Designing a minibinder against a phage gp6-like head-tail connector protein

The site on this target, the phage gp6-like head-tail connector protein from Alphaproteobacteria, posed a problem of mixed chemistry. Aliphatic side chains, aromatic rings and prolines lay across helices and a terminal loop, alongside a histidine, an arginine and a glutamate. A binder for such a surface has to shield nonpolar groups from water while leaving polar ones either solvated or paired.

Target sequence: MVTLEDVKAHCRVLPEDTDFDLELQNALDAAVDHLNSIDVGMTVDPLPPALKHAALMLAAHFFENKEAVTEGQLTVVPLGVSRLIAPYREFNL

Starting binder, a helical design of 64 residues: SNLDGVTADFKNELEEVKAEGGEKVAKEVEKLFKQVDKAKSDEERKKVLYEIRDKLANYMLAQQ

Predicted structure:
């Protein structure tokens, strides 16, 4: 399971600093939803460390890139995320 | 079969691991592929393939 607290720690936001809680939670929800949409097993308990880290990297990516507005260019998934999830995309049954 | 496709995909990832200098994990995965070749049932093959999956993923995590 990946929590808002996990995302805050990953992004180096103090627990008591709530200014970005909504934005970080929205980014986390989007990251988990994306990984679920490509069927890598985000509902598995315990969540494999590689998938947890991939979700955190992707959430941080979404949080950072929504502030860097461009002319609607496609958001590129970080290469580290793709590598971490590849074994789970290839074998999830 | 689906398991044959998974095996081929993991072999491709093993080649990437070798190319970037991951020799320790590569040796471990090659040893496991020998067990895949010796497996007597699909259940046994799946079990070994799960081990390979975890080793590859843990290697990728360590590279982060």
């Amino acid at each position: 399971m990946v929590t808002l607290e996990d995302v805050k720690a990953h992004c180096r936001v103090l627990p008591e600093d709530t200014d970005f809680d909504l934005e970080l939670q929205n980014a986390l929800d989007a990251a988990v939803d994306h990984l679920n949409s490509i069927d890598v097993g985000m509902t598995v308990d315990p969540l494999p460390p590689a998938l947890k880290h991939a979700a955190l990297m992707l959430a941080a990516h979404f949080f950072e890139n929504k502030e860097a507005v461009t002319e609607g260019q496609l958001t590129v998934v970080p290469l580290g995320v793709s590598r971490l999830i590849a074994p789970y995309r290839e074998f999830n049954l | 079969s689906n398991l044959d496709g998974v095996t081929a995909d993991f072999k491709n990832e093993l080649e990437e691991v070798k190319a970037e200098g991951g020799e320790k994990v590569a040796k471990e995965v090659e040893k496991l592929f020998k067990q895949v070749d010796k497996a007597k049932s699909d259940e046994e093959r799946k079990k070994v393939l799960y081990e390979i999956r975890d080793k590859l993923a843990n290697y990728m995590l360590a590279q982060q």

No experiments were involved, so all structures and binding effects described here are computational predictions. Each trial mutated the current lead, initially the starting binder, and was compared with it.

Trial 1. With arginine 53 to proline and leucine 61 to valine, interaction with the target was predicted to be strongly disfavoured. Both positions lay in the binder's third helix. Arg53 had rested against target Pro87 and Tyr88 and hydrogen-bonded to the backbone of target Phe91, while Leu61 had covered target Pro49, His53 and Leu84. The variant could not be placed reliably on the target. Proline disrupts helices and valine has less reach than leucine, so either mutation could have been responsible.

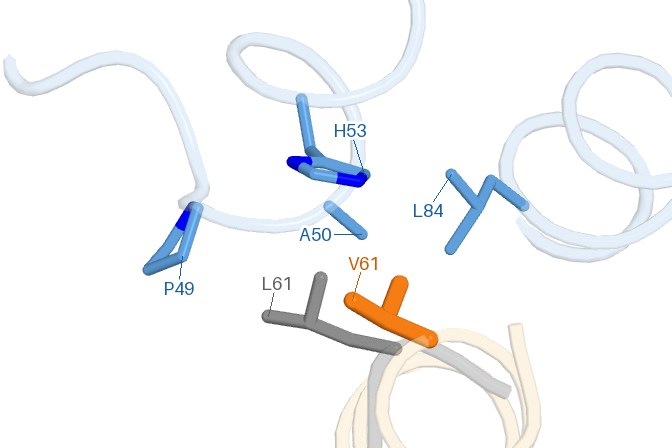
Leucine 61 to valine, overlaid on the earlier design's pose, with the old side chain in gray, the new one in orange and target Pro49, Ala50, His53 and Leu84 in blue. The close-ups each come from a single predicted structure, whose polar contacts are dashed; the text follows the consensus of the predictions, so the two can differ.

Trial 2. Introduced into the binder, glutamine 64 to glycine gave a predicted affinity that was severely compromised. Gln64, the binder's last residue, had lain against target His53 and Leu84, and without it no dependable binding arrangement emerged. Glycine removes the side chain and loosens the backbone, which may have released this end of the interface.

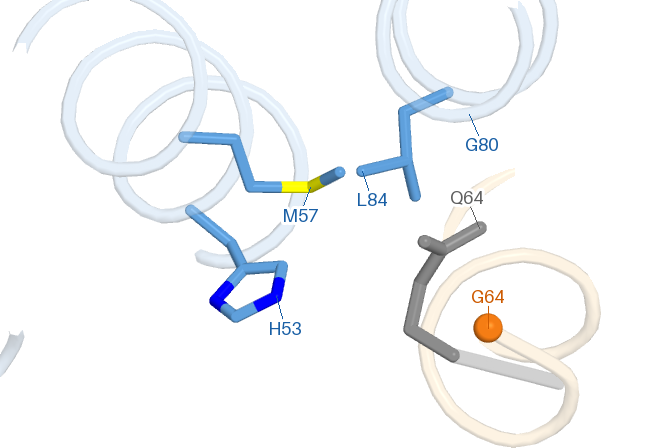
Glutamine 64 to glycine, with target His53, Met57, Gly80 and Leu84.

Trial 3. Consider glutamine 64 to asparagine, which tended to worsen modelled binding. The shorter amide still reached target His53 and Leu84, and binder Leu61 picked up target Ala50. However, binder Leu3 left target Phe91, and binder Arg53 exchanged its hydrogen bond to that residue's backbone for packing. Removing a methylene may have shifted how the whole binder sat.

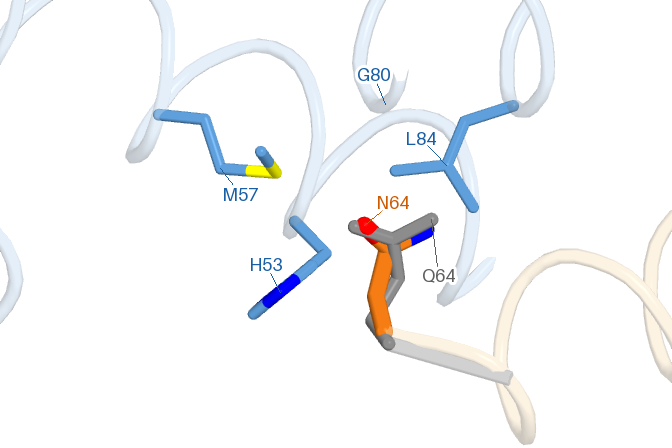
Glutamine 64 to asparagine, with target His53, Met57, Gly80 and Leu84.

Trial 4. In the leucine 61 to alanine variant, interaction with the target was computed to be heavily disfavoured. Leucine had bridged target Pro49, His53 and Leu84, whereas the alanine variant found no convincing fit. A methyl group was probably too small to cover this largely nonpolar patch.

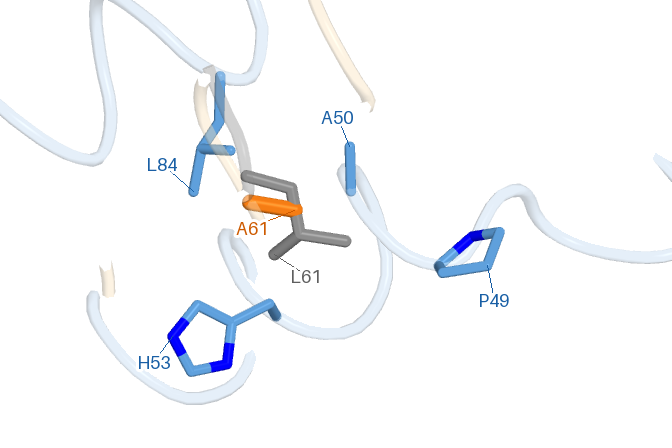
Leucine 61 to alanine, with target Pro49, Ala50, His53 and Leu84.

Trial 5. Introduced into the binder's first helix, glutamate 13 to glutamine improved the predicted affinity. The glutamate had sat near another negative charge, target Glu90, while the neutral glutamine settled against target Ala86 and Pro87. Relief of repulsion, with little change in size, was the likely benefit. Binder Arg53 again traded its hydrogen bond to target Phe91 for packing, suggesting that this bond was dispensable. This variant became the current lead.

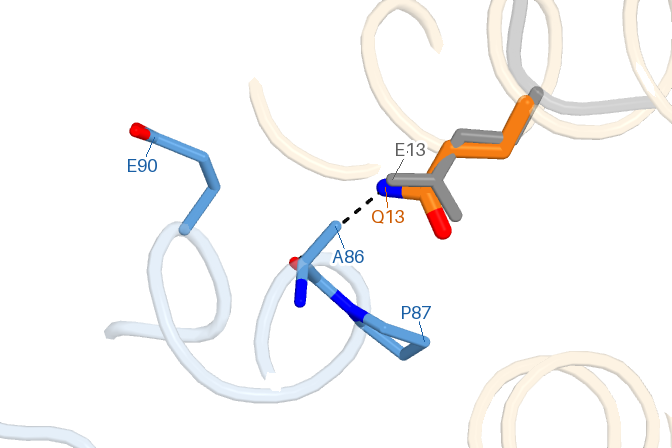
Glutamate 13 to glutamine, with target Ala86, Pro87 and Glu90.

Trial 6. Consider leucine 3 to alanine together with leucine 61 to alanine, which greatly worsened predicted binding. In the current lead, Leu3 of the first helix touched target Leu93, and Leu61 still met target Pro49, His53 and Leu84. The double mutant had no reliable placement. Alanine at position 61 had done similar harm alone in trial 4, so the cost of shortening Leu3 remained unknown.

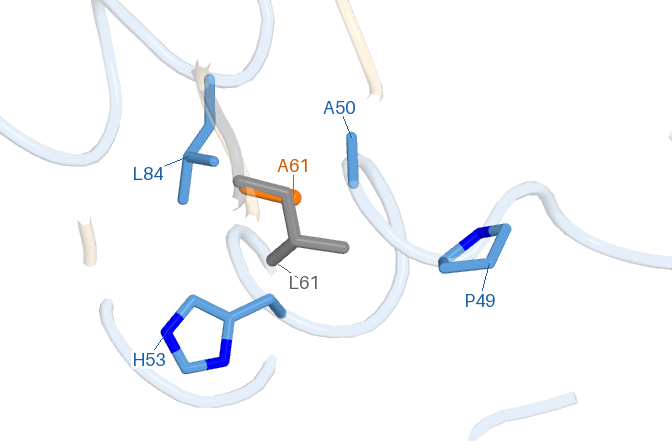
Leucine 61 to alanine, beside target Pro49, Ala50, His53 and Leu84.

Trial 7. With leucine 61 to valine alone, interaction with the target was expected to be strongly disfavoured. Valine kept target Leu84 and touched target Ala50, but gave up target Pro49 and His53. Being nonpolar was apparently insufficient. Valine branches closer to the backbone, so it reaches less far and also suits a helix less well.

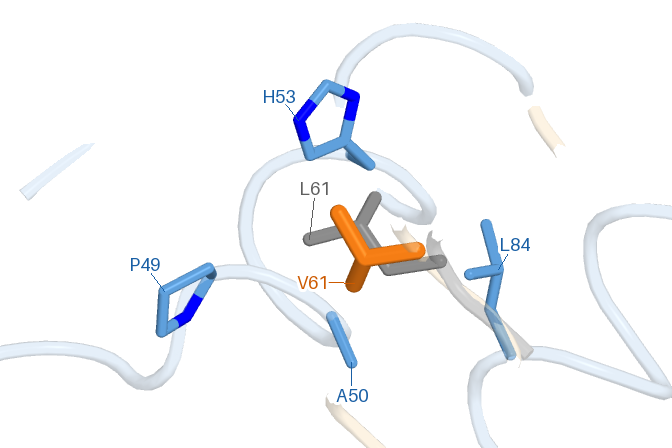
Leucine 61 to valine, with target Pro49, Ala50, His53 and Leu84.

Trial 8. Introduced together, phenylalanine 10 to histidine and leucine 61 to arginine badly compromised the computed affinity. Phe10, in the binder's first helix, had lain against the rings of target Pro87 and Phe91, and Leu61 against target Pro49, His53 and Leu84. No trustworthy complex was obtained. Both mutations brought polar groups to largely nonpolar contacts, but their effects could not be separated.

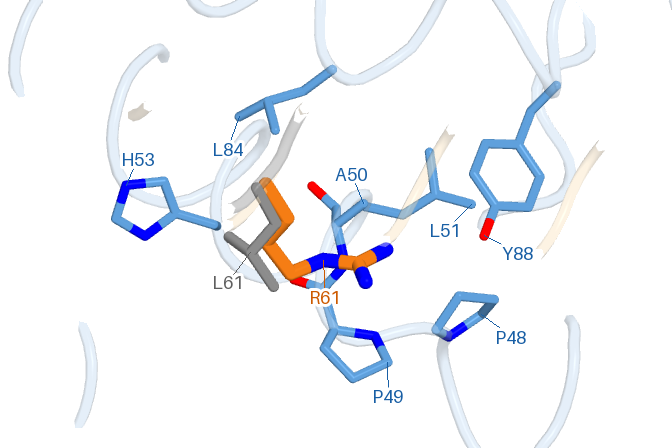
Leucine 61 to arginine, overlaid on the earlier design's pose, with target residues including Pro49, His53, Leu84 and Tyr88.

Trial 9. Consider leucine 61 to arginine by itself, which sharply worsened modelled binding. Leucine's fit against target Pro49, His53 and Leu84 again gave way to an uncertain arrangement. Arginine had ample length, but burying its charge there was probably costly. This mutation could account for trial 8 without any effect from the histidine.

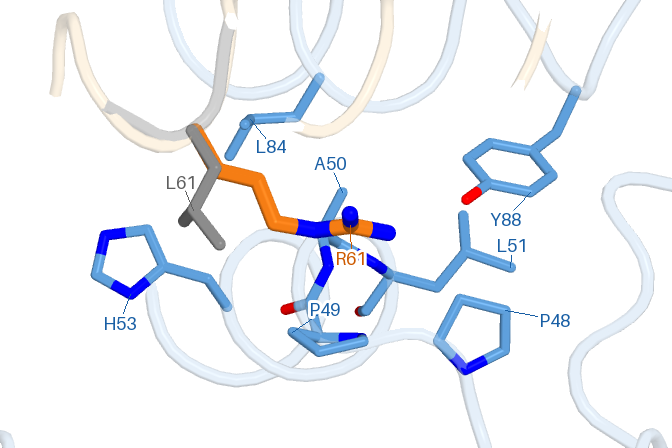
Leucine 61 to arginine, superimposed on the earlier design's pose, near target residues including Pro49, Ala50, His53 and Leu84.

Trial 10. In the aspartate 9 to tyrosine variant, interaction with the target was predicted to be strongly disfavoured. Asp9, in the binder's first helix, had touched target Glu90 despite their like charges, and tyrosine kept that contact without the repulsion. Yet binder Gln13 lost target Ala86 and Pro87, and binder Met60 moved from target Leu84 to Pro87. The bulky ring may have disturbed the fit enough to outweigh any electrostatic gain.

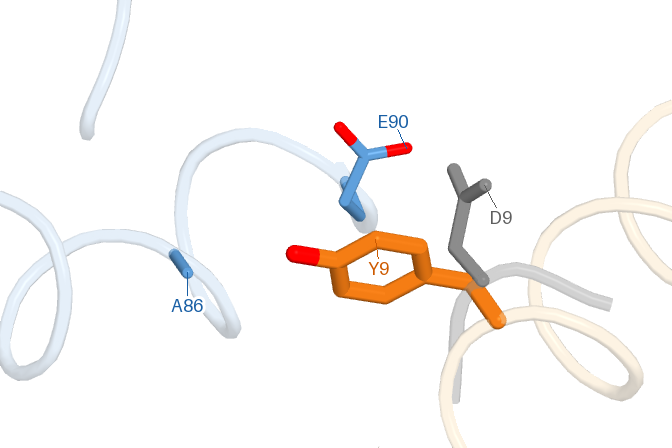
Aspartate 9 to tyrosine, with target Ala86 and Glu90.

Trial 11. Introduced into the binder, glutamine 13 to lysine left the predicted affinity severely compromised. Glutamine had nestled against target Ala86 and Pro87, but the lysine variant had no well-defined position. Although lysine might have paired with target Glu90, target Arg83 was also nearby and could have repelled it. With both charges in the neighbourhood, a neutral residue seemed to suit this position.

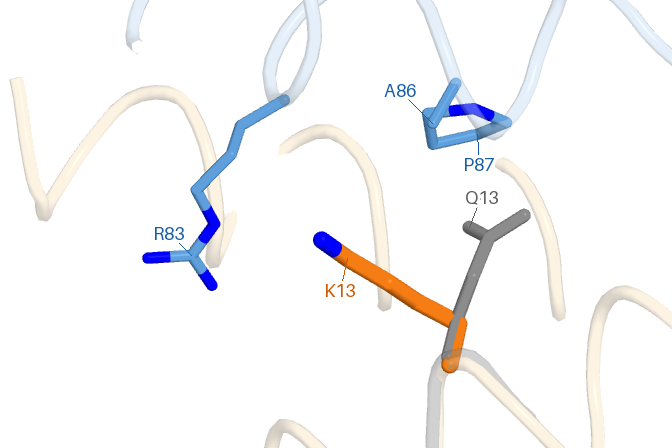
Glutamine 13 to lysine, overlaid on the earlier design's pose, with target Arg83, Ala86 and Pro87.

Trial 12. Consider lysine 55 to valine, which tended to improve computed binding. Neither side chain at this third-helix position made lasting contact with the target. Elsewhere, binder Val6 gained target Leu93, and binder Leu49 switched to it from target Phe91. Binder Asp9 stopped pressing on target Glu90, and binder Gln13 left target Pro87. The effect was presumably indirect, and the contacts did not establish its cause. The mutation was carried into the current lead.

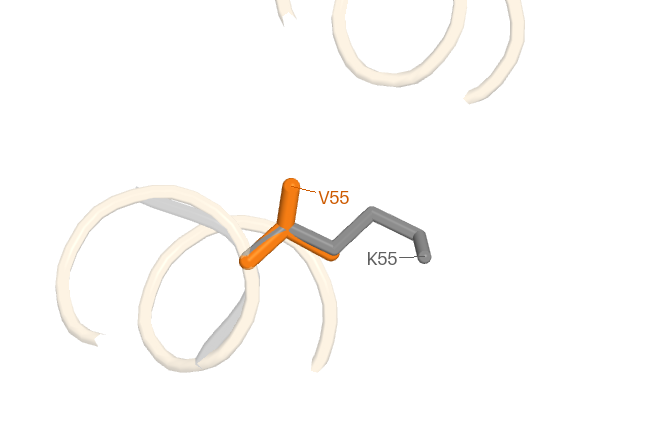
Lysine 55 to valine, with no target residue near enough to be drawn.

Trial 13. With leucine 3 to lysine, interaction with the target was expected to be disfavoured. Leucine had rested on target Leu93, which lysine only grazed, although binder Gln13 regained target Pro87. A flexible, charged side chain was probably a poorer partner for the target's terminal leucine.

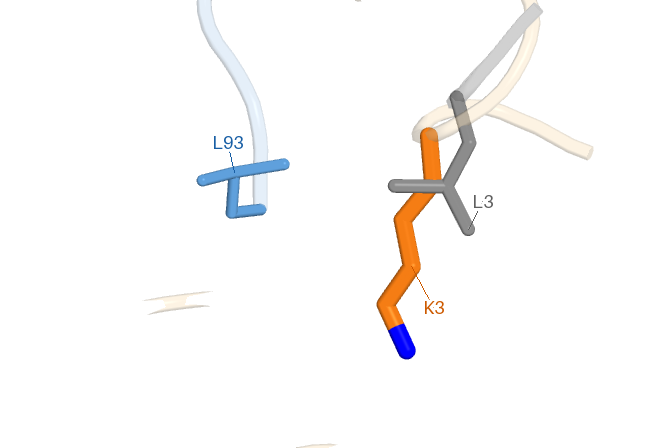
Leucine 3 to lysine, with target Leu93.

Trial 14. Introduced at the same position, leucine 3 to tryptophan compromised the modelled affinity. Tryptophan made no persistent contact with the target, and binder Val6, Lys46 and Leu49 also lost target Leu93. The contacts shed in trial 12 returned but did not compensate. The large ring may have been unable to fit into the cluster around the target's tail.

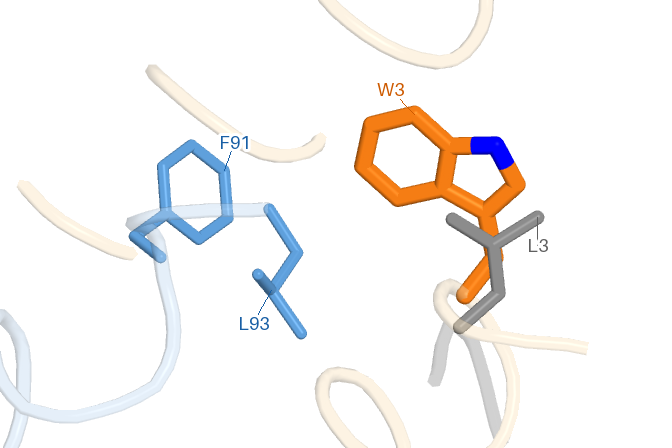
Leucine 3 to tryptophan, with target Phe91 and Leu93.

Trial 15. Consider phenylalanine 33 to leucine with methionine 60 to tyrosine, which together improved predicted binding. Position 33, in the binder's second helix, had no stable target contact before or after. In the third helix, Tyr60 kept methionine's contacts with target Arg83 and Leu84 and added target Pro87, while binder Gln63 gained a hydrogen bond to target Arg83. Aromatic rings often lie well against proline and arginine, which offered a plausible explanation, but neither mutation was tested alone. Both entered the current lead.

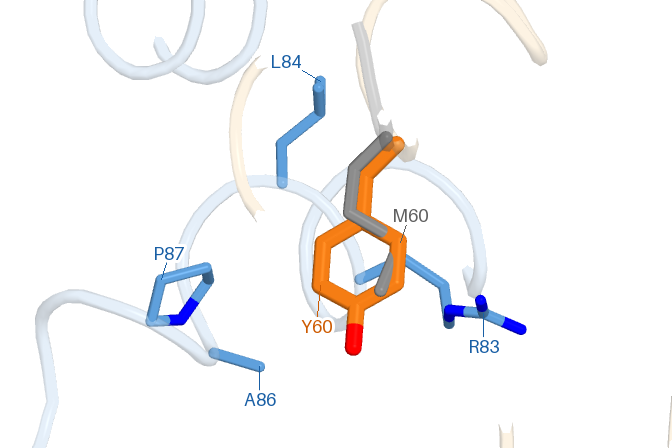
Methionine 60 to tyrosine, with target Arg83, Leu84, Ala86 and Pro87.

Trial 16. In the lysine 46 to phenylalanine variant, interaction with the target was computed to be disfavoured. Both side chains reached target Leu93 from the third helix. With phenylalanine, however, binder Val6 and Leu49 left that residue for target Glu90 and Phe91, respectively. As in trial 14, an added ring may have crowded its neighbours away from the tail.

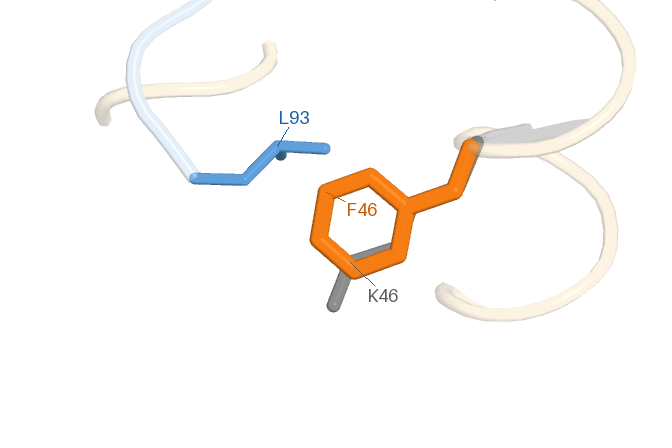
Lysine 46 to phenylalanine, with target Leu93.

Trial 17. Introduced as a pair, tyrosine 60 to isoleucine and glutamine 64 to histidine greatly reduced the predicted affinity. Isoleucine retained target Arg83, Leu84 and Pro87. Histidine kept target Leu84 but exchanged target His53 for Met57 and Gly80, and binder Gln63 lost its hydrogen bond to target Arg83. These losses may have mattered, though neither mutation could be singled out.

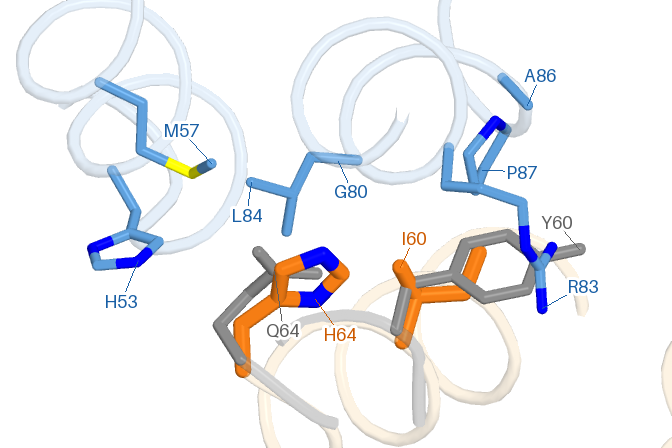
Tyrosine 60 to isoleucine and glutamine 64 to histidine, with target residues including His53, Met57, Gly80, Arg83, Leu84 and Pro87.

Trial 18. Consider arginine 53 to methionine with glutamine 64 to glutamate, which made modelled binding much worse. Arg53 had stretched across target Pro87, Tyr88 and Phe91, and Gln64 had met target His53 and Leu84. The variant yielded no credible complex. Losing arginine's flat, cationic group near aromatic rings, or placing a charge beside target Leu84, could each have contributed.

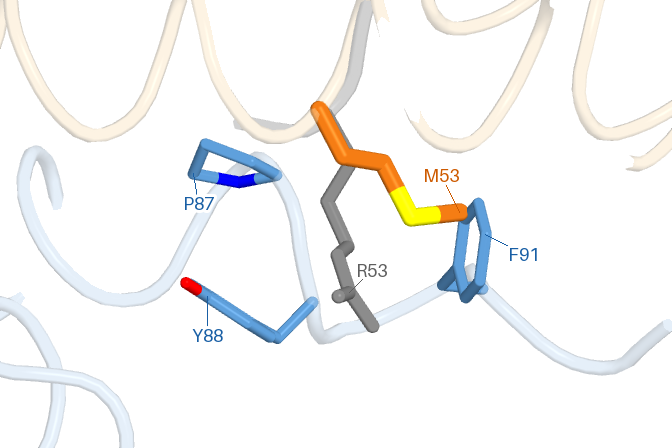
Arginine 53 to methionine, overlaid on the earlier design's pose, with target Pro87, Tyr88 and Phe91.

The best design overall came from trial 15 and was predicted to bind far better than the start. It carried glutamate 13 to glutamine, phenylalanine 33 to leucine, lysine 55 to valine and methionine 60 to tyrosine, and its interface was modelled with confidence.

Final sequence: SNLDGVTADFKNQLEEVKAEGGEKVAKEVEKLLKQVDKAKSDEERKKVLYEIRDVLANYYLAQQ

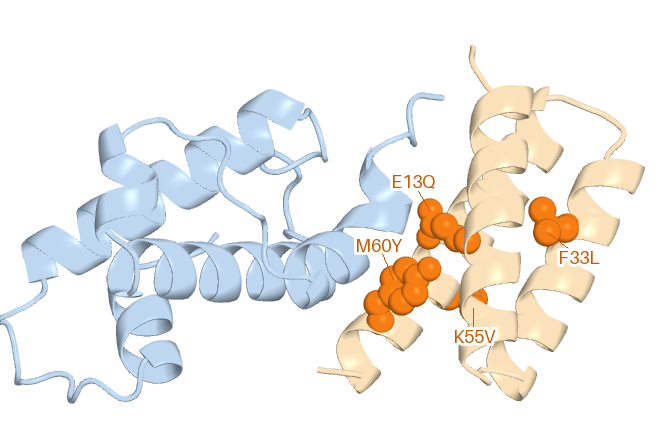
The whole final complex, with the target in pale blue, the binder in pale orange and side chains that differ from the start as orange spheres.

For this target, the predictions most clearly favoured leucine at binder position 61, covering target Pro49, Ala50, His53 and Leu84, with glutamine beside it at 64. They also favoured neutral glutamine at 13 against target Ala86, and leucine at 3, which joined binder Val6, Lys46, Leu49 and Tyr50 around target Leu93. Tyrosine at 60 was favoured in combination with leucine at 33, and valine at 55 helped without steady target contact. Binder Phe10 and Arg53 covered target Pro87 and Phe91, and binder Glu20 formed a salt bridge with target Arg83, although none of these was varied alone. The predictions argued against smaller or positively charged side chains at 61, shorter ones at 64, either charge at 13, lysine at 3, and the bulky aromatics tried at 3, 9 and 46.